Substitutions in a nanobody against an Enterobacterales antitoxin protein

The target is an antitoxin Xre/MbcA/ParS-like toxin-binding domain-containing protein from Enterobacterales.

Target sequence: MGLELDYIGDNAWNDLVKSFNEVYSNADVDILTEKMNGACDMAIVINGKIGLKGGLEWMKRKAKMLENIRPLDCLNDPELIKRLRQYLIELPC

Starting nanobody, numbered sequentially along the chain: QLQLVESGGGLVQAGGSMRLSCAASRNIIGLSMGWHRQAPGKQRELVAKIDDDITLYADSVKGRFTISRDNTKNTVYLQMNSLKVEDTAVYYCAAFDYDDQDMYWGQGTQVTVSS

A model of the two together, with the target as the first chain:
Amino acid sequence: MGLELDYIGDNAWNDLVKSFNEVYSNADVDILTEKMNGACDMAIVINGKIGLKGGLEWMKRKAKMLENIRPLDCLNDPELIKRLRQYLIELPC
Amino acid sequence: QLQLVESGGGLVQAGGSMRLSCAASRNIIGLSMGWHRQAPGKQRELVAKIDDDITLYADSVKGRFTISRDNTKNTVYLQMNSLKVEDTAVYYCAAFDYDDQDMYWGQGTQVTVSS
């Protein structure tokens, strides 16, 4: 049921992060990073796919794809981090 | 409300090639689409993902598999080269619909790689 079972792997995740990092404003990423407990890699992808304003709202909203928890609820559990990364991978650009 | 239909599976010898197709019932522009596989007794795994100008691959298939899309045919393809016995699995097409916040799955197509 959970997306963590479909997680594509760290190398592909890091490739995605690199693809967004080369084109984005550092200021917006800095704000998102603070909200993500220092998870800069996820902040880069959130900014790239959703943007700062939408990303801040998205972080607080429970999502069916996360099994009805918020992106913010994923930050302290390694398996939930995989779930959140996979959710970010699934989101269209 | 989104239907996905896979085709192209079958039996192939190791080292061979095969192309899978996934036809969608509606426009795929703006959808994030991918291919998953499940071998007997194993968990399903994502092997390739395509989103407009970005493609991602699992380490196990990188360099051998290529995902592509044809928006005019609402179809996503998986070209599989240099096939190995461990690639034997049921392959599923999947799409994420952001408006529905849900994944849509095809019926699956069997790929069997013989030595």
């Amino acid at each position: 049921m959970g997306l963590e079972l479909d997680y594509i792997g760290d190398n592909a995740w890091n490739d995605l992060v690199k693809s967004f990092n080369e084109v984005y404003s550092n200021a917006d990423v800095d704000i998102l990073t603070e909200k993500m407990n220092g998870a800069c890699d996820m902040a880069i992808v959130i900014n790239g796919k959703i943007g700062l304003k939408g990303g801040l709202e998205w972080m607080k909203r429970k999502a069916k794809m996360l099994e009805n928890i918020r992106p913010l609820d994923c930050l302290n559990d390694p398996e939930l981090i995989k779930r959140l990364r996979q959710y970010l991978i699934e989101l269209p650009c | 409300q989104l239907q996905l239909v896979e085709s192209g599976g079958g039996l192939v010898q190791a080292g061979g090639s095969m192309r899978l197709s996934c036809a969608a019932s509606r426009n795929i522009i703006g959808l994030s689409m991918g291919w998953h596989r499940q071998a007997p007794g194993k968990q399903r795994e994502l092997v390739a993902k395509i989103d407009d100008d970005i493609t991602l691959y699992a380490d196990s298939v990188k360099g051998r598999f290529t995902i592509s899309r044809d928006n005019t045919k609402n179809t996503v393809y998986l070209q599989m080269n240099s096939l190995k016995v461990e690639d034997t699995a049921v392959y599923y097409c999947a799409a994420f619909d952001y408006d529905d916040q849900d994944m849509y799955w095809g019926q699956g197509t069997q790929v069997t790689v013989s030595s």

All structures and binding outcomes here are computed predictions, not measurements.

The first step is L56Y in the nanobody's CDR2, where leucine rests against target L16 and I89. The predicted effect on binding is a large impairment. The variant has no reliable pose, so the reason is uncertain, but tyrosine may be too bulky for this hydrophobic patch. The starting design remains the incumbent, the best design so far.

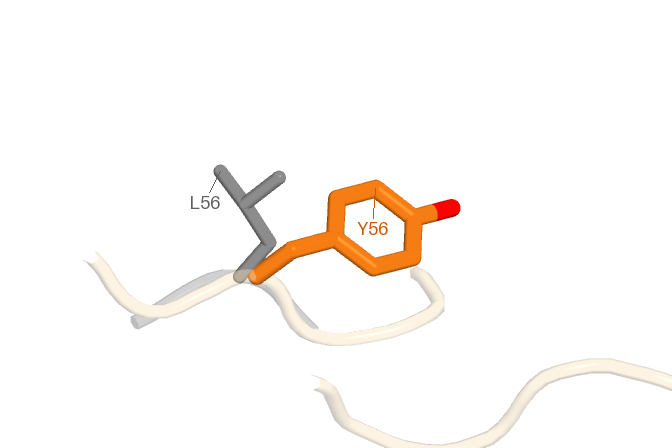
L56Y, with the old binder overlaid on the new pose, the old side chain gray and the new one orange; target residues, blue in other close-ups, are too distant to draw. Throughout, dashed lines are the polar contacts of just the one model drawn; the text goes by what most predictions agree on, which may be fewer bonds.

Y57W enlarges the neighboring residue, which only grazes target I8 and A12. Versus the incumbent, it is predicted to bind far worse. No trustworthy placement emerges, and such light contacts do little to explain the loss.

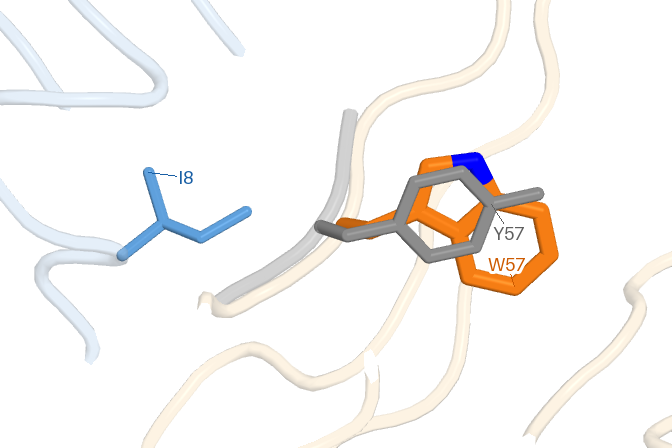
Y57W beside target I8.

D102E and M103V come together in CDR3, where D102 forms a salt bridge with target K64 and M103 lies against target M65 and E90. Binding is expected to deteriorate sharply. The pose becomes uncertain, and either the longer acid or the shorter, branched valine could be responsible.

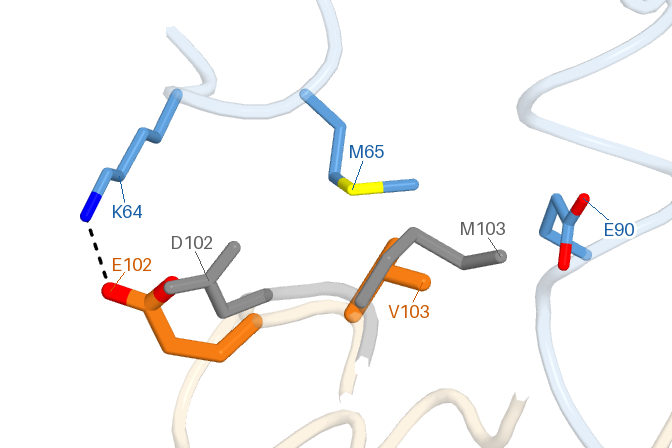
D102E and M103V with target K64, M65 and E90.

The next step pairs L31Y with Q101E. L31 in CDR1 brushes target P92, while Q101 in CDR3 hydrogen-bonds to target Y87. If we introduce both, we see tighter predicted binding, and the pair is carried forward. Y31 makes no lasting contact, whereas E101 lies against target K64 and M65 and hydrogen-bonds to the K64 backbone. Nanobody S32 and I54 lose their packing against target P92 and F20, respectively. A carboxylate is a good partner for backbone NH groups, which may explain the gain, although neither substitution is tested alone.

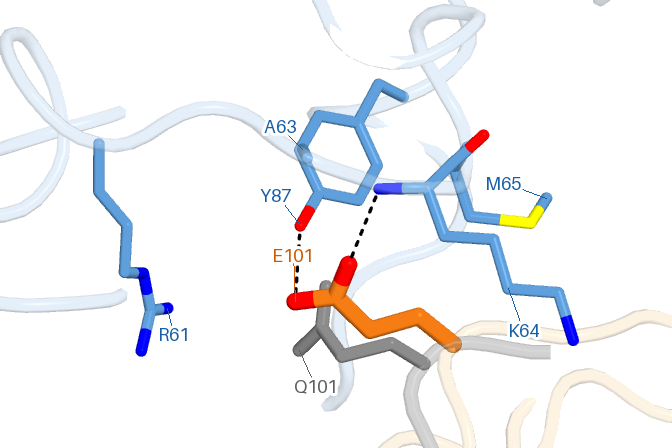
Q101E with target R61, A63, K64, M65 and Y87.

D52G removes a CDR2 side chain that scarcely reaches target C93. The computed verdict is strongly favorable, and this variant becomes the incumbent. Glycine makes no stable contact itself, but nanobody D51 regains a salt bridge to target K49, and I54 again meets target F20. Added flexibility, or one less charge in a run of three aspartates, may let the loop settle better.

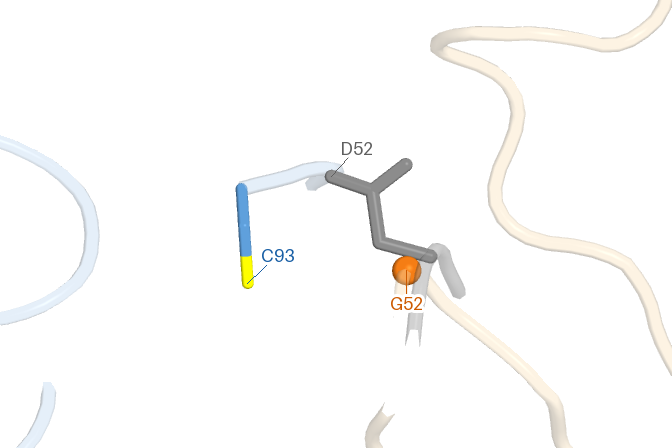
D52G near target C93.

D51F is then combined with D102Q. Besides its salt bridge, D51 touches target P92 and C93 and hydrogen-bonds to the C93 backbone; D102 now only skims target K64 and M65. The prediction is an impairment. F51 contacts target L16, K49 and C93, Q102 stays marginal, and nanobody E101 loses contact with target A63. The ring may not repay the lost polar bonds, though D102Q could also contribute.

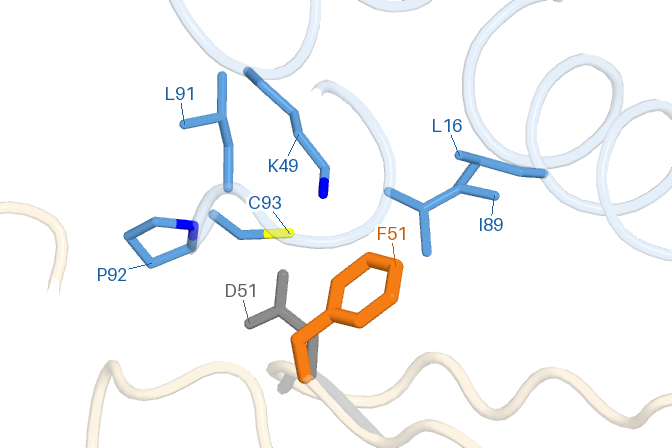
D51F with target L16, K49, I89, L91, P92 and C93.

D100S replaces a CDR3 aspartate in glancing contact with target K64. Against the incumbent, it is predicted to bind far worse. Serine touches K64 just as lightly, but nanobody F96 loses its packing against target P92, as does M103 against target E90. The aspartate may therefore act indirectly, by supporting the shape of CDR3.

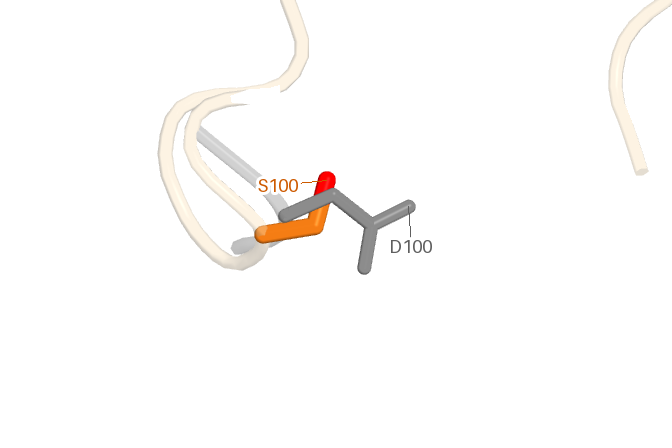
D100S, with no target residue near enough to draw.

Y98L removes a CDR3 ring that rests on target L91 and P92. For this variant, modelled binding deteriorates. Leucine keeps only the P92 contact, and nanobody E101 loses its packing against target A63 and K64 and its hydrogen bond to the K64 backbone. The cost may come partly from this disturbance along the loop.

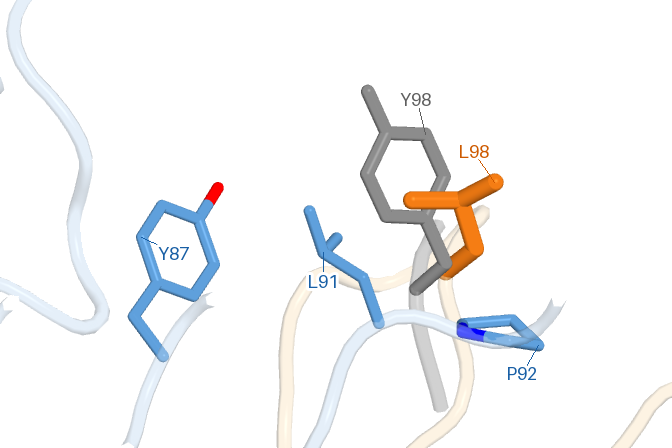
Y98L with target Y87, L91 and P92.

F96H and E101Q alter CDR3 together. F96 sits against target M65, E90, L91 and P92, while E101 touches target A63 and K64 and hydrogen-bonds to the backbone of K64 and M65. With both introduced, we see much looser predicted binding and no dependable pose. Histidine is more polar than phenylalanine and glutamine lacks the charge of glutamate, so either could weaken the loop's hold.

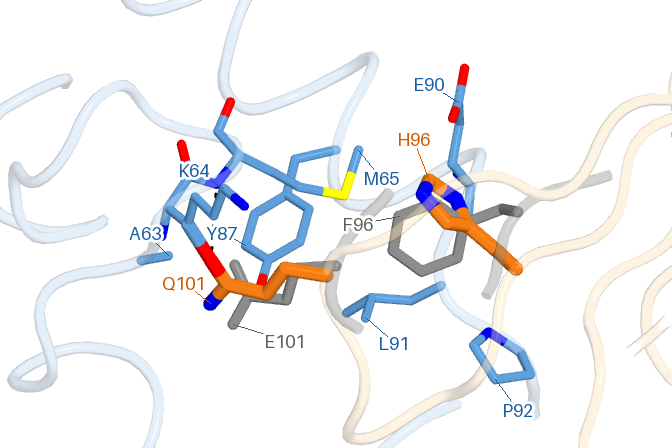
F96H and E101Q with target A63, K64, M65, Y87 and E90 to P92.

F96Y alone adds a hydroxyl to the ring lying against target M65, E90, L91 and P92. The computed call is strongly unfavorable. Tyrosine keeps those partners, but nanobody E101 loses its contact with target A63 and its hydrogen bond to the K64 backbone. The site plausibly has little room for an extra polar group.

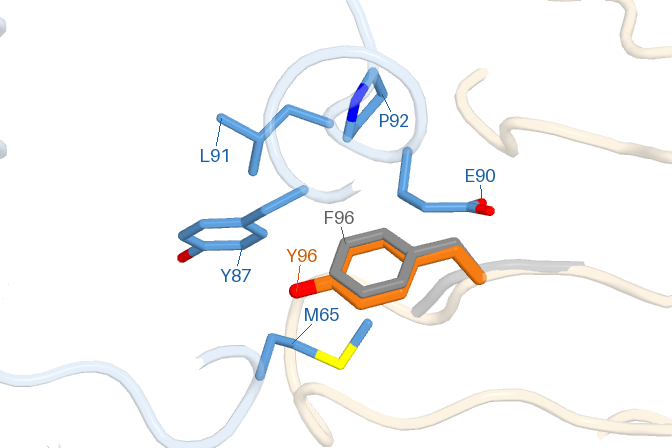
F96Y with target M65, Y87, E90, L91 and P92.

K49R changes the nanobody's own K49, a CDR2 residue that lies along target I89 and E90 and forms a salt bridge with E90. A large impairment is predicted. Arginine retains the bridge but gives up I89. Elsewhere, nanobody Y98 gains a hydrogen bond to target R61, while framework R44 loses its salt bridge to target D6. The broader guanidinium group may shift how the nanobody sits, even though the charge is conserved.

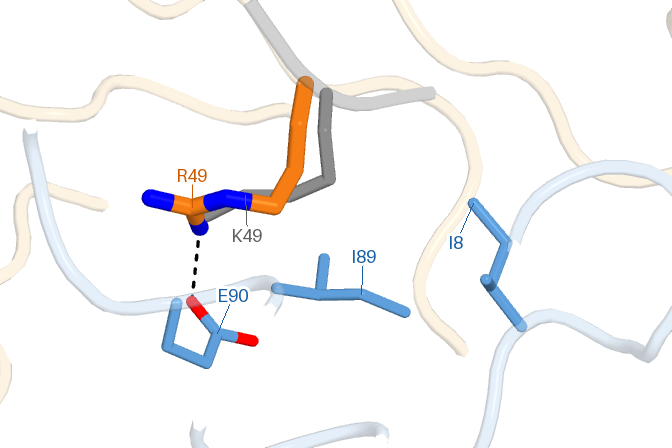
Nanobody K49R with target I8, I89 and E90.

D51V replaces the aspartate that pairs with target K49, touches P92 and C93 and hydrogen-bonds to the C93 backbone. Versus the incumbent, it is predicted to bind better, and it is kept. Valine only brushes target K49 and the stretch from I89 to C93. Nanobody S32 now packs against target E90 and hydrogen-bonds to its side chain instead of its backbone, while F96 loses its packing against target L91 and P92. A compact nonpolar residue may avoid the cost of stripping water from a carboxylate, which a salt bridge does not always recover.

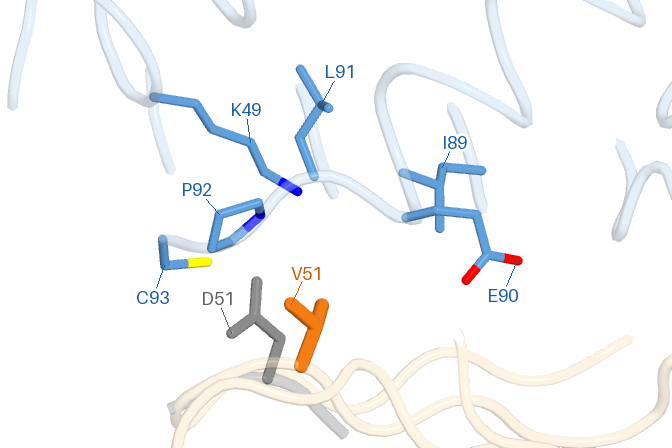
D51V with target K49 and I89 to C93.

Y98I replaces a tyrosine that now contacts target Y87, L91 and P92. Predicted binding persists about unchanged, so the incumbent stays. Isoleucine retains only P92, suggesting that the other contacts add little here. Leucine keeps that same contact yet fares worse, perhaps because of the accompanying disturbance at E101 or because it is tested without V51.

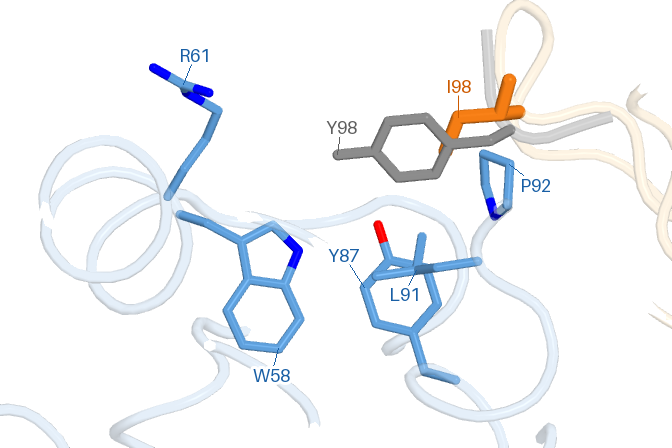
Y98I with target W58, R61, Y87, L91 and P92.

Y98W puts a larger ring in place of the same tyrosine on target Y87, L91 and P92. If we introduce it, modelled binding holds steady, and Y98 is retained. Tryptophan also keeps only P92, while nanobody D102 gains a salt bridge to target K64. Extra aromatic surface appears to bring no net benefit.

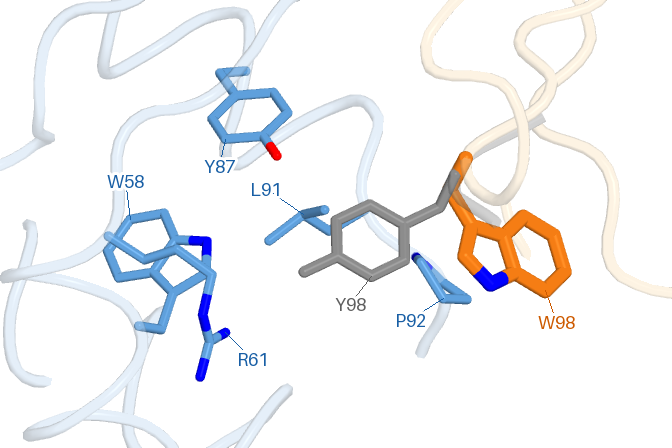
Y98W with target W58, R61, Y87, L91 and P92.

V51E and D53R come together in CDR2, where V51 lightly touches target K49 and I89 to C93, and D53 has no persistent contact. The predicted effect is strongly unfavorable. E51 meets target P92 and C93 and hydrogen-bonds to the C93 backbone, while R53 finds no stable partner on the target. The result fits a penalty for burying an acid at position 51, but the charge reversal at 53 may also matter.

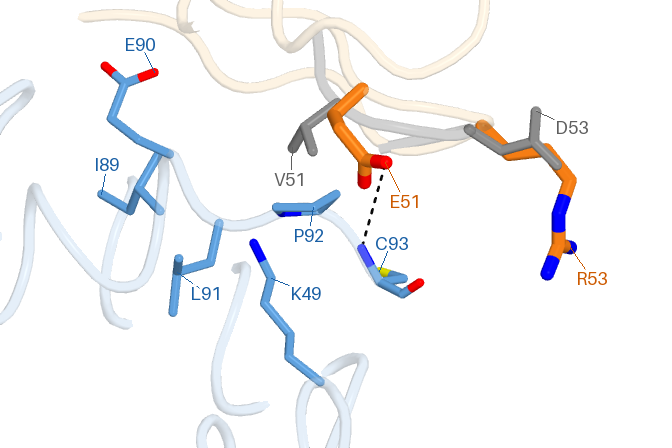
V51E and D53R with target K49 and I89 to C93.

E101D shortens the acid that lies against target K64 and M65 and hydrogen-bonds to their backbone. The prediction is a wash, and the incumbent stands. Aspartate preserves these interactions and adds a hydrogen bond to target Y87. Nanobody H36 also gains a hydrogen bond to target D6, and D102 a salt bridge to target K64. Either acid seems able to serve the backbone site, and the added contacts bring no evident advantage.

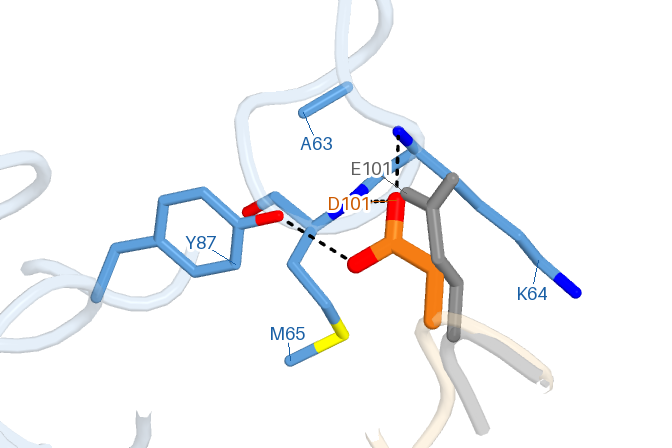
E101D with target A63, K64, M65 and Y87.

The best design overall carries L31Y, D51V, D52G and Q101E. It has a confidently modelled interface and is predicted to bind far better than the starting nanobody.

Final sequence: QLQLVESGGGLVQAGGSMRLSCAASRNIIGYSMGWHRQAPGKQRELVAKIVGDITLYADSVKGRFTISRDNTKNTVYLQMNSLKVEDTAVYYCAAFDYDDEDMYWGQGTQVTVSS

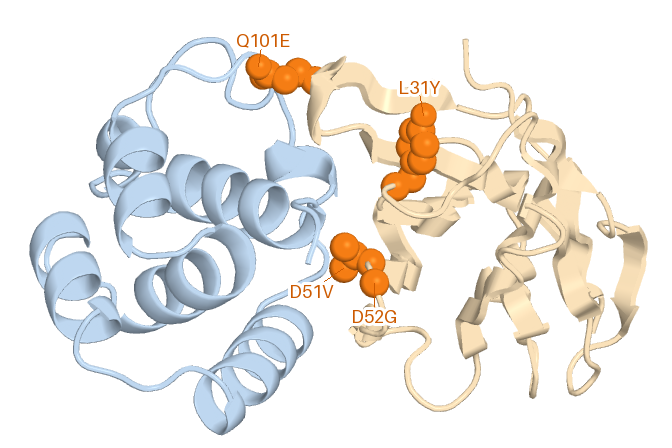
The final complex, with the target pale blue, the nanobody pale orange and side chains that differ from the start as orange spheres.

Against this target, the predictions favor a CDR3 with phenylalanine at 96 against target M65, Y87 and E90, aspartate at 100, and either acid at 101 facing the backbone of target K64 and M65. Position 98 accepts tyrosine, isoleucine or tryptophan against target P92. In CDR2, they favor lysine at 49 paired with target E90, compact valine at 51 and glycine at 52, with I54 and L56 covering the hydrophobic patch around target L16. Nanobody S32 adds a hydrogen bond to target E90. The framework contributes too, through contacts left untested by substitution: H36 and R44 with target D6, L46 with I8, D59 with N11, and K62 with D15.

The predictions disfavor larger aromatics at 56 and 57, arginine at 49, tyrosine at 96, serine at 100 and, in the background tested, leucine at 98. Phenylalanine or glutamate at 51, histidine at 96 and the D102E and M103V combination also fare poorly, although that evidence comes only from paired substitutions.